The target is a bacterial HEAT repeat domain-containing protein.

Target sequence: MKQSKQPEGLISVLLDSTAEFGDRHDAAMDLAAYDEPAAEQALLRIALDMSSDGELADEAGHSLWETWRRKGRHDADLVARMHPEARKFFEKPSLS

Starting nanobody, numbered sequentially along its chain: EVQLVESGGGLVQPGGSLRLSCAASGRTYRIKTMGWYRQAPGKGRELVAGINTGSGSTGYADSVKGRFTISRDNAKNTLYLQMNSLRPEDTAVYYCAFARRDVSFYEDRLYNYWGQGTLVTVSS

Predicted starting complex, target first:
């Protein structure tokens, strides 16, 4: 089996609609560890697609939120276009 | 991917005790945060207790501190809530919830999996 350099392997799994859902779900979570533009682009492809599975969009949004915080990135226009399950991470909670 | 089933609810008199269990099945190897929430009639859902699976650190709502204890059985992926000195105000549907990431116990939107709830009624 060919060993892919990360994050390339994770991106490939995430964007493969025929891969097992659990593997795609884990890939979306694990991509939070990478600052490469390609990792962000893969997460955004899931998060900006309104037809994405809600659980997958949730995971992609959470990873984007973590990486954007780390990088100091802000983009209100992209957030406004996100799937609701991804966008919720960029909304401030009102109570605990 | 993960299914959570609560059990152990029921009717109990004030001052009594109950032990709630939450059995997890499915892809449970990537769970970092576990919690118990409750929802009383006419109220919102609120945290009762939480535990971090890595550090073992716990947190409790002020209203239950000293009376309730959260614990887990690593071998069975089972979460417990020991409820002592029960009061009528503890009457609620109790839910267990698991999150894949290390999250604040109090942010229910960050938990990935929820059970269907078990009813606890504290009444004379």
């Amino acid at each position: 089996m060919k060993q892919s350099k990360q994050p390339e392997g994770l991106i490939s799994v995430l964007l493969d609609s025929t891969a097992e859902f659990g593997d795609r779900h884990d890939a979306a979570m694990d991509l939070a560890a990478y600052d490469e533009p390609a990792a962000e682009q893969a997460l955004l492809r899931i998060a900006l697609d309104m037809s994405s599975d809600g659980e997958l969009a949730d995971e992609a949004g959470h990873s984007l939120w973590e990486t954007w915080r780390r990088k100091g990135r802000h983009d209100a226009d992209l957030v406004a276009r996100m799937h609701p399950e991804a966008r919720k991470f960029f909304e401030k909670p009102s109570l605990s | 991917e993960v299914q959570l089933v609560e059990s152990g609810g029921g009717l109990v008199q004030p001052g009594g005790s109950l032990r709630l269990s939450c059995a997890a099945s499915g892809r449970t190897y990537r769970i970092k945060t576990m919690g118990w929430y409750r929802q009383a009639p006419g109220k919102g859902r609120e945290l009762v207790a939480g535990i971090n699976t890595g550090s073992g650190s716990t947190g409790y709502a002020d209203s239950v501190k000293g009376r309730f204890t959260i614990s887990r059985d690593n071998a069975k992926n089972t979460l417990y809530l020991q409820m002592n000195s029960l009061r009528p105000e503890d009457t609620a549907v109790y839910y267990c919830a698991f999150a894949r990431r290390d999250v604040s116990f109090y942010e229910d939107r960050l938990y990935n999996y929820w059970g269907q709830g078990t009813l606890v009624t504290v009444s004379s």

All structures and binding effects here come from modeling and have not been tested experimentally.

## Aspartates in two loops

What do Arg30Asp, Arg109Asp and Leu110Tyr do to the nanobody? They bring a large predicted loss. The binder's Arg30, in CDR1, forms salt bridges with target Asp26 and Asp30, which an aspartate would probably repel. The candidate has no reliable placement on the target, so its new contacts are unknown.

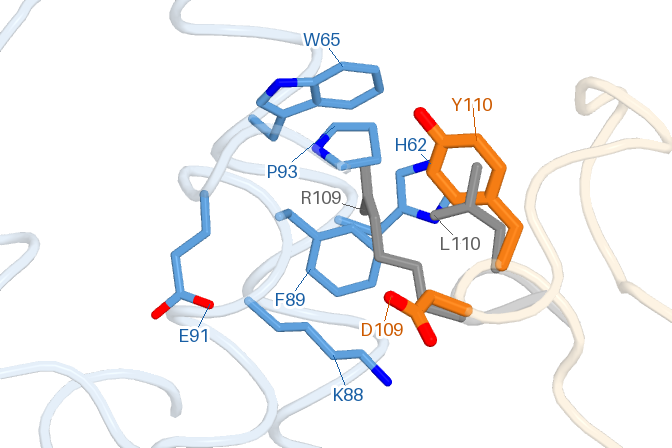
Arg109Asp and Leu110Tyr are overlaid on the earlier pose near target His62, Phe89 and Glu91, with old side chains gray, new ones orange and target residues blue. In every panel, a dashed line is a polar contact in that particular model; the text goes by what most predictions agree on, which may be fewer bonds.

## Isoleucine at 101

How do Arg101Ile, Arg109Lys and Asn112Asp fare in CDR3? Computed binding drops sharply. The binder's Arg101 pairs with target Glu59 and Glu66 and hydrogen-bonds to Ser63. Isoleucine can do neither, though the other substitutions may share the blame.

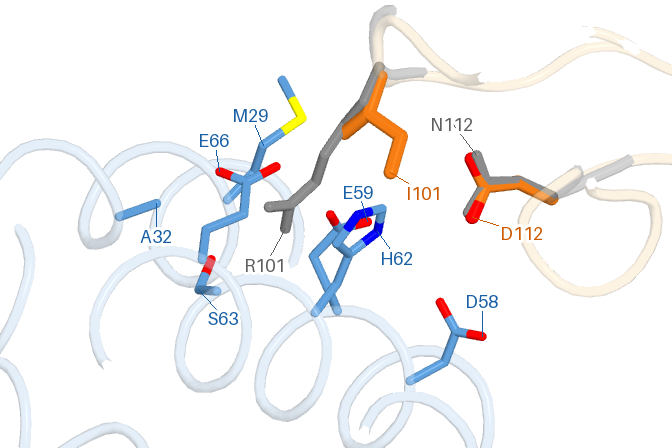
Arg101Ile and Asn112Asp are overlaid on the earlier pose near target Asp58, Glu59 and Glu66.

## Smaller side chains

What about Arg30Thr, Val103Ala and Arg109Gly? The set is predicted to be very harmful. Binder Val103 and Arg109 only graze the target, making the removal of Arg30's salt bridges the more obvious suspect.

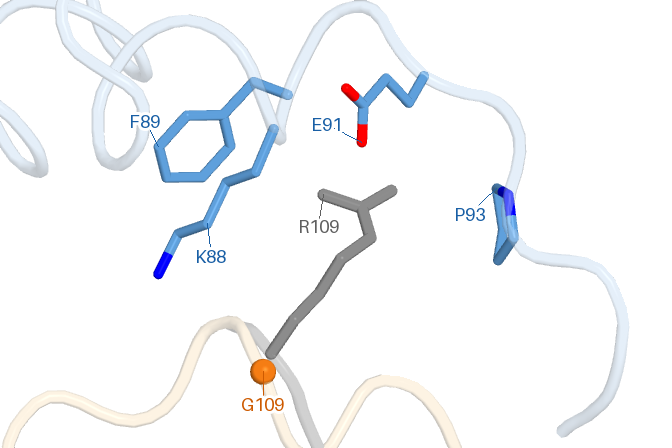
Arg109Gly is overlaid on the earlier pose near target Lys88, Phe89, Glu91 and Pro93.

## The interface margins

Do Tyr106Glu, Arg109Thr and Tyr113Phe matter? They come out far behind in the prediction, with no dependable pose. All three binder positions had little or no contact with the target, so the contacts leave this unexplained.

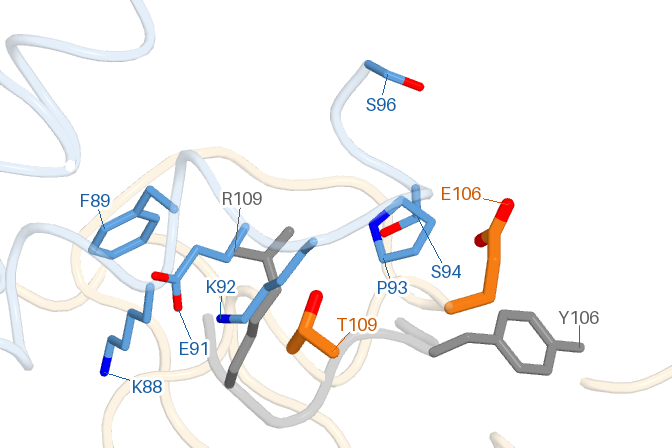
Arg109Thr and Tyr106Glu appear near target Glu91, Lys92, Pro93 and Ser94.

## Glutamine at 101

What does Arg101Gln do alone? It is predicted to destabilize the complex severely. Glutamine can hydrogen-bond but is shorter and neutral, suggesting that target Glu59 and Glu66 need arginine's charge or reach.

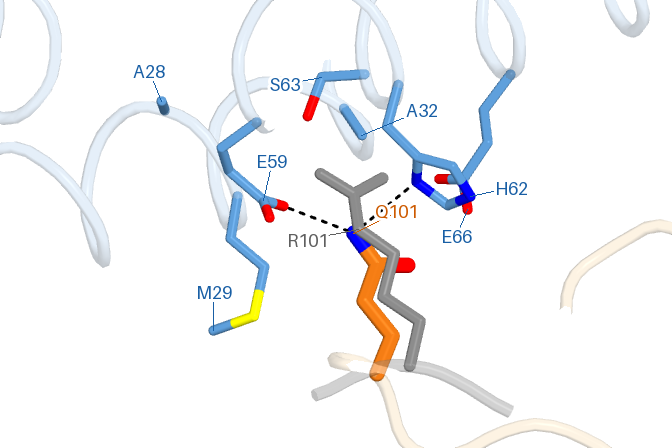
Arg101Gln appears with target Met29, Glu59, Ser63 and Glu66.

## Lysine and threonine in CDR3

How do Thr28Ile, Arg100Lys and Asn112Thr compare with the start? Computed binding goes up, making this the best design so far. Binder Lys100 gives up arginine's salt bridge to target Asp26, keeps Glu59 and adds Glu55 and Asp58. Binder Thr112 hydrogen-bonds to that same Asp58, while Ile28 makes no lasting contact.

The pose also shifts. The binder's Glu1 and Arg27 lose packing, while its Tyr37, Arg45 and Asp108 engage the target's tail, Ser94 to Ser96. No single substitution can take the credit.

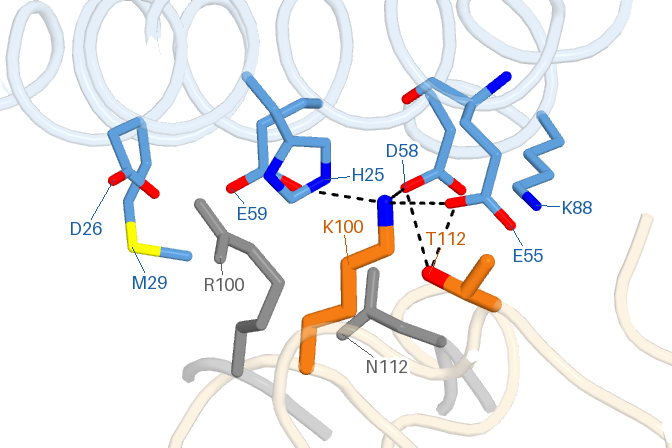
Arg100Lys and Asn112Thr appear with target His25, Glu55, Asp58 and Glu59.

## Tyrosine at 30, leucine at 108

What follows from adding Arg30Tyr, Lys100Arg and Asp108Leu? The candidate falls far behind in the prediction. Tyrosine cannot keep Arg30's salt bridge to target Asp26, and leucine cannot reproduce Asp108's side-chain hydrogen bonding at target Ser94. Either could hide the effect of Arg100.

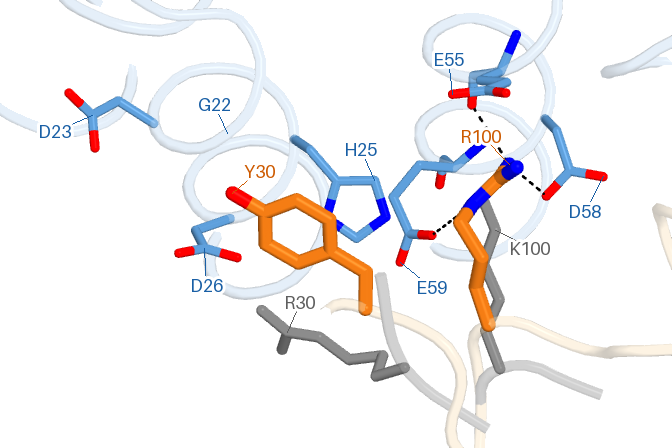
Lys100Arg and Arg30Tyr appear with target His25, Asp26 and Glu59.

## Charges at 100 and 112

And if Lys100Arg comes with Arg109Asn and Thr112Lys? The result is a predicted gain and becomes the best design so far. Binder Arg100 again pairs with target Asp26 and Glu59, while binder Lys112 forms salt bridges with Asp58 and Glu59 and hydrogen-bonds to His25. Together they appear to cover more of this acidic patch.

Binder Asn109 loses packing on target Trp65 but hydrogen-bonds to the backbone of Phe89 as well as Glu91. The binder's Arg30 also regains target Asp30. The individual contributions cannot be separated.

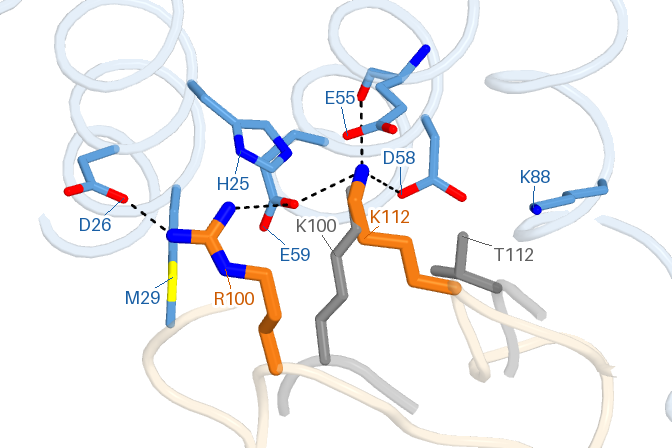
Lys100Arg and Thr112Lys appear with target His25, Asp26, Asp58 and Glu59.

## Larger rings in CDR3

How do Arg101Tyr, Phe105Trp and Leu110Ile turn out? Computed binding goes down steeply. Tyrosine lacks the charge to pair with target Glu59 and Glu66, and isoleucine's branching may disturb the fit against target Trp65 and Phe89.

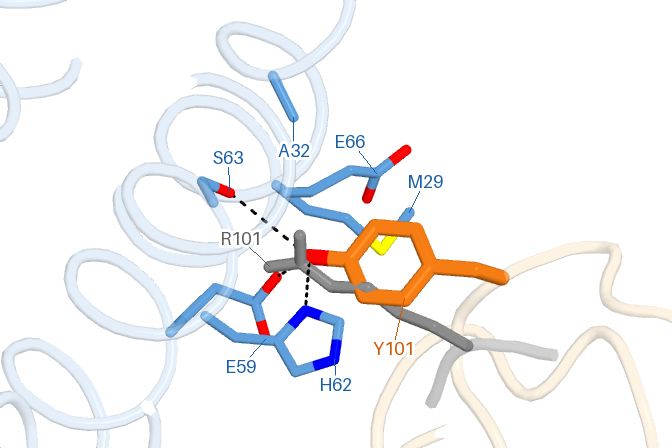
Arg101Tyr appears with target Met29, Glu59, His62 and Glu66.

## Tyrosines at 101 and 108

What if Arg101Tyr is joined by Asp108Tyr and Tyr113Asn instead? This is also a large predicted loss, without a settled pose. Besides removing the binder's charge at 101, it replaces the aspartate that holds target Ser94, plausibly weakening both sites.

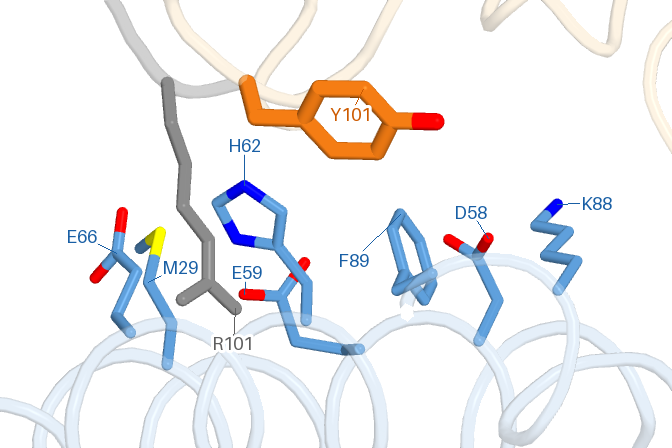
Arg101Tyr appears with target Glu59, His62 and Glu66.

## Lysine at 100 alone

What does Arg100Lys do by itself now? It is predicted to be strongly harmful. Lysine pairs with target Glu55, Asp58 and Glu59 but lets go of His25, Asp26 and Met29. Binder Lys112 loses its hydrogen bonds to target His25 and Glu55, and Arg30 loses target Asp30. New salt bridges to target Arg69 and Glu85 apparently do not compensate.

Lys100 was part of an earlier predicted gain beside Thr112, so context seems to matter: two lysines may compete for the same acids.

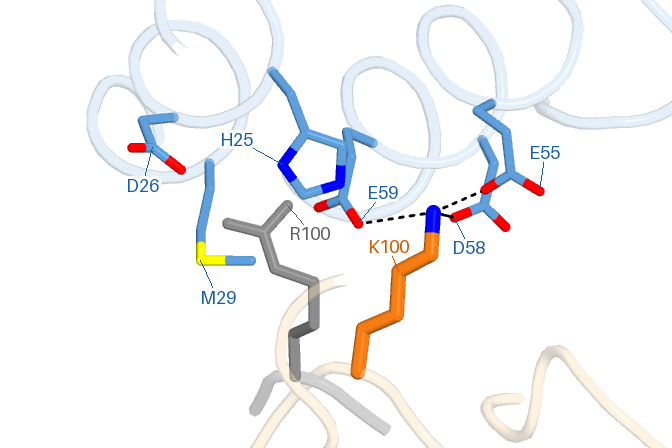
Arg100Lys appears with target His25, Asp26, Glu55, Asp58 and Glu59.

## Three charged positions

Where do Arg30Thr, Asp108Glu and Lys112Tyr leave the design? It comes out far behind in the prediction. The binder loses the charges facing target Asp26 and Asp30 on one side and Asp58 and Glu59 on the other, a likely cause. Whether the longer Glu108 is tolerable remains open.

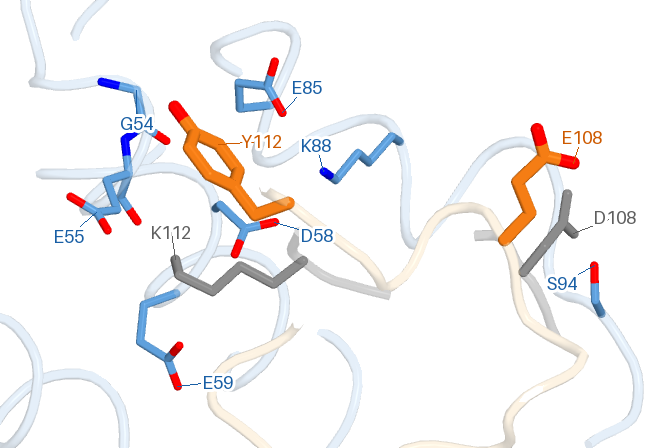
Lys112Tyr and Asp108Glu appear with target Asp58, Glu59 and Ser94.

## Positions 109 to 111

What comes of Asn109Phe, Leu110Pro and Tyr111Phe? They are predicted to destabilize the complex greatly. Phenylalanine lacks the amide that binder Asn109 offers the target backbone, and proline could bend the loop away from target Trp65 and Phe89.

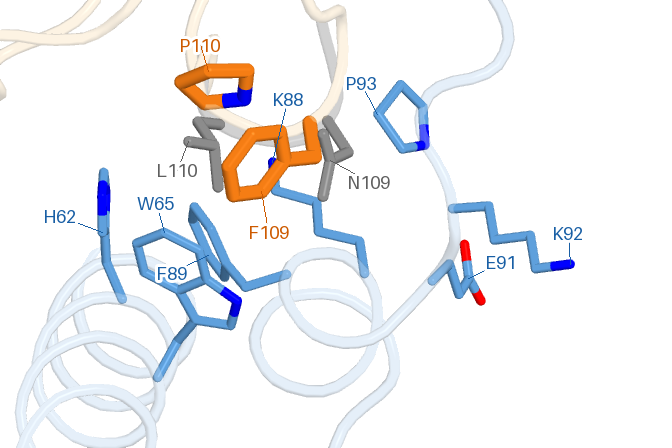
Asn109Phe and Leu110Pro are overlaid on the earlier pose near target Trp65, Phe89 and Glu91.

## Moving the tyrosines

How do Leu110Tyr, Tyr111Leu and Tyr113Gln perform? Computed binding falls a long way, and no convincing pose emerges. A hydroxyl at binder position 110 may sit poorly against target Trp65 and Phe89, but the two lightly contacting tyrosines are replaced too, so the cause is uncertain.

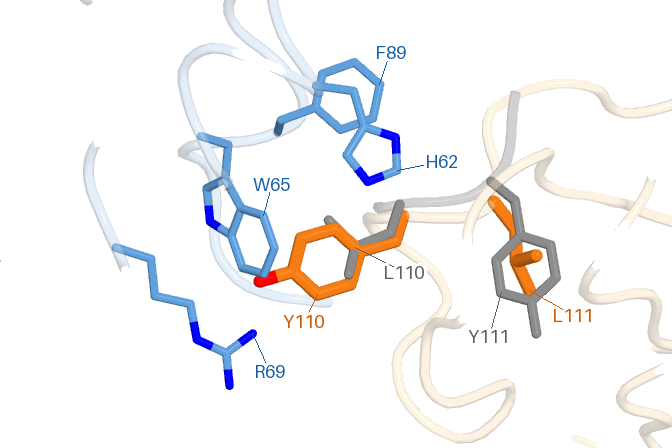
Leu110Tyr and Tyr111Leu are overlaid on the earlier pose near target His62, Trp65 and Phe89.

## Threonine at 101

What is the effect of Arg101Thr, Val103Pro and Tyr106Lys? The prediction is a heavy loss. Threonine is short and neutral, and a lysine at the binder's marginal position 106 evidently does not make up for the missing bridges to target Glu59 and Glu66.

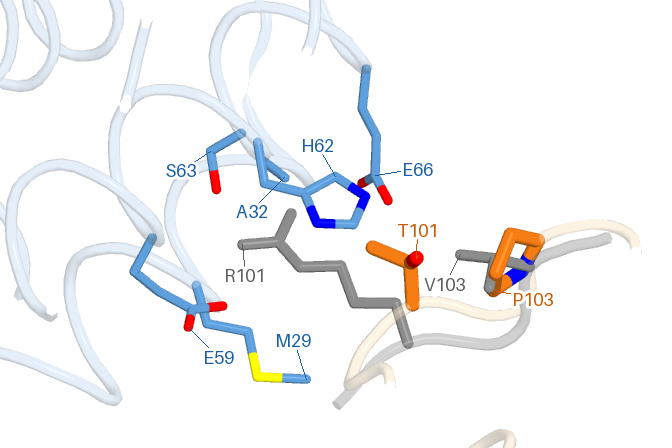
Arg101Thr and Val103Pro are overlaid on the earlier pose near target Glu59, His62 and Glu66.

## Histidine at 113

Does Tyr113His alone make a difference? It is predicted to be very harmful, leaving no reliable pose. Binder Tyr113 only brushes target His25 and Glu55, so its contacts do not explain the result. It may help support CDR3's shape.

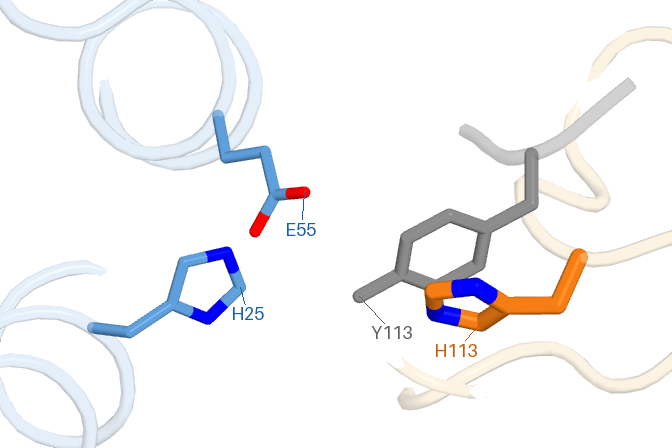
Tyr113His appears with target His25 and Glu55.

## Serine at 101

What happens with Arg101Ser, Val103Leu and Tyr106Phe? Computed binding drops sharply. The binder's positions 103 and 106 have only glancing contacts, so the likeliest cause is serine's inability to bridge target Glu59 and Glu66.

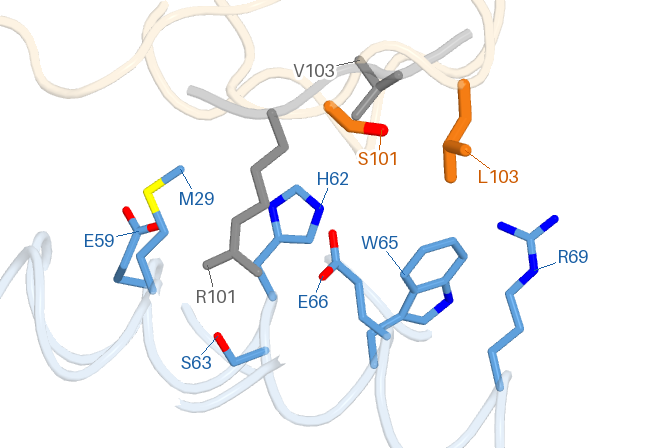
Arg101Ser and Val103Leu are overlaid on the earlier pose near target Glu59, His62 and Glu66.

## Phenylalanine at 110

What does Leu110Phe do alone? It is predicted to be helpful and is carried forward. Binder Phe110 keeps leucine's packing on target Trp65 and Phe89 and adds His62, suggesting that a flat, nonpolar ring fills this aromatic patch better. Binder Asn109 shifts a backbone-directed hydrogen bond from target Phe89 to Lys88, and the backbone of binder Tyr111 now bonds to Lys88 too.

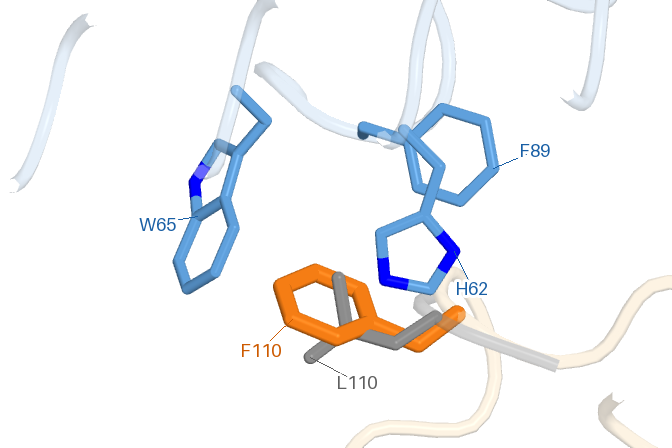
Leu110Phe appears with target His62, Trp65 and Phe89.

## What the target favors

The best design overall carries Thr28Ile, Arg109Asn, Leu110Phe and Asn112Lys. It comes out far ahead of the start in the prediction, with a confidently modeled interface.

Final sequence: EVQLVESGGGLVQPGGSLRLSCAASGRIYRIKTMGWYRQAPGKGRELVAGINTGSGSTGYADSVKGRFTISRDNAKNTLYLQMNSLRPEDTAVYYCAFARRDVSFYEDNFYKYWGQGTLVTVSS

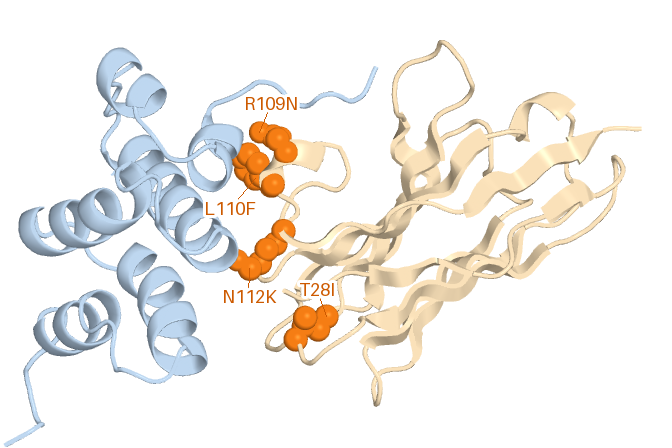
The final complex shows the target in pale blue, the binder in pale orange and side chains differing from the start as orange spheres.

The predictions favor long, positive side chains against the target's acidic helices: binder Arg30 facing Asp26 and Asp30, Arg100 facing Asp26 and Glu59, Arg101 facing Glu59 and Glu66, and Lys112 facing Asp58 and Glu59. They also favor a nonpolar ring at binder position 110, against target His62, Trp65 and Phe89.

Small polar residues at binder positions 108 and 109 appear to suit the target's Lys88 to Ser94 stretch, although neither is tested alone. The binder's framework Tyr37 and Arg45 pack on target Leu95, and its Tyr113 finally hydrogen-bonds to target Glu55.

The predictions argue against neutral replacements for the binder's Arg101, lysine at 100 alongside Lys112, and histidine at 113. With less certainty, because other substitutions always accompany the change, they also discourage removing the positive charge at 30 or 112.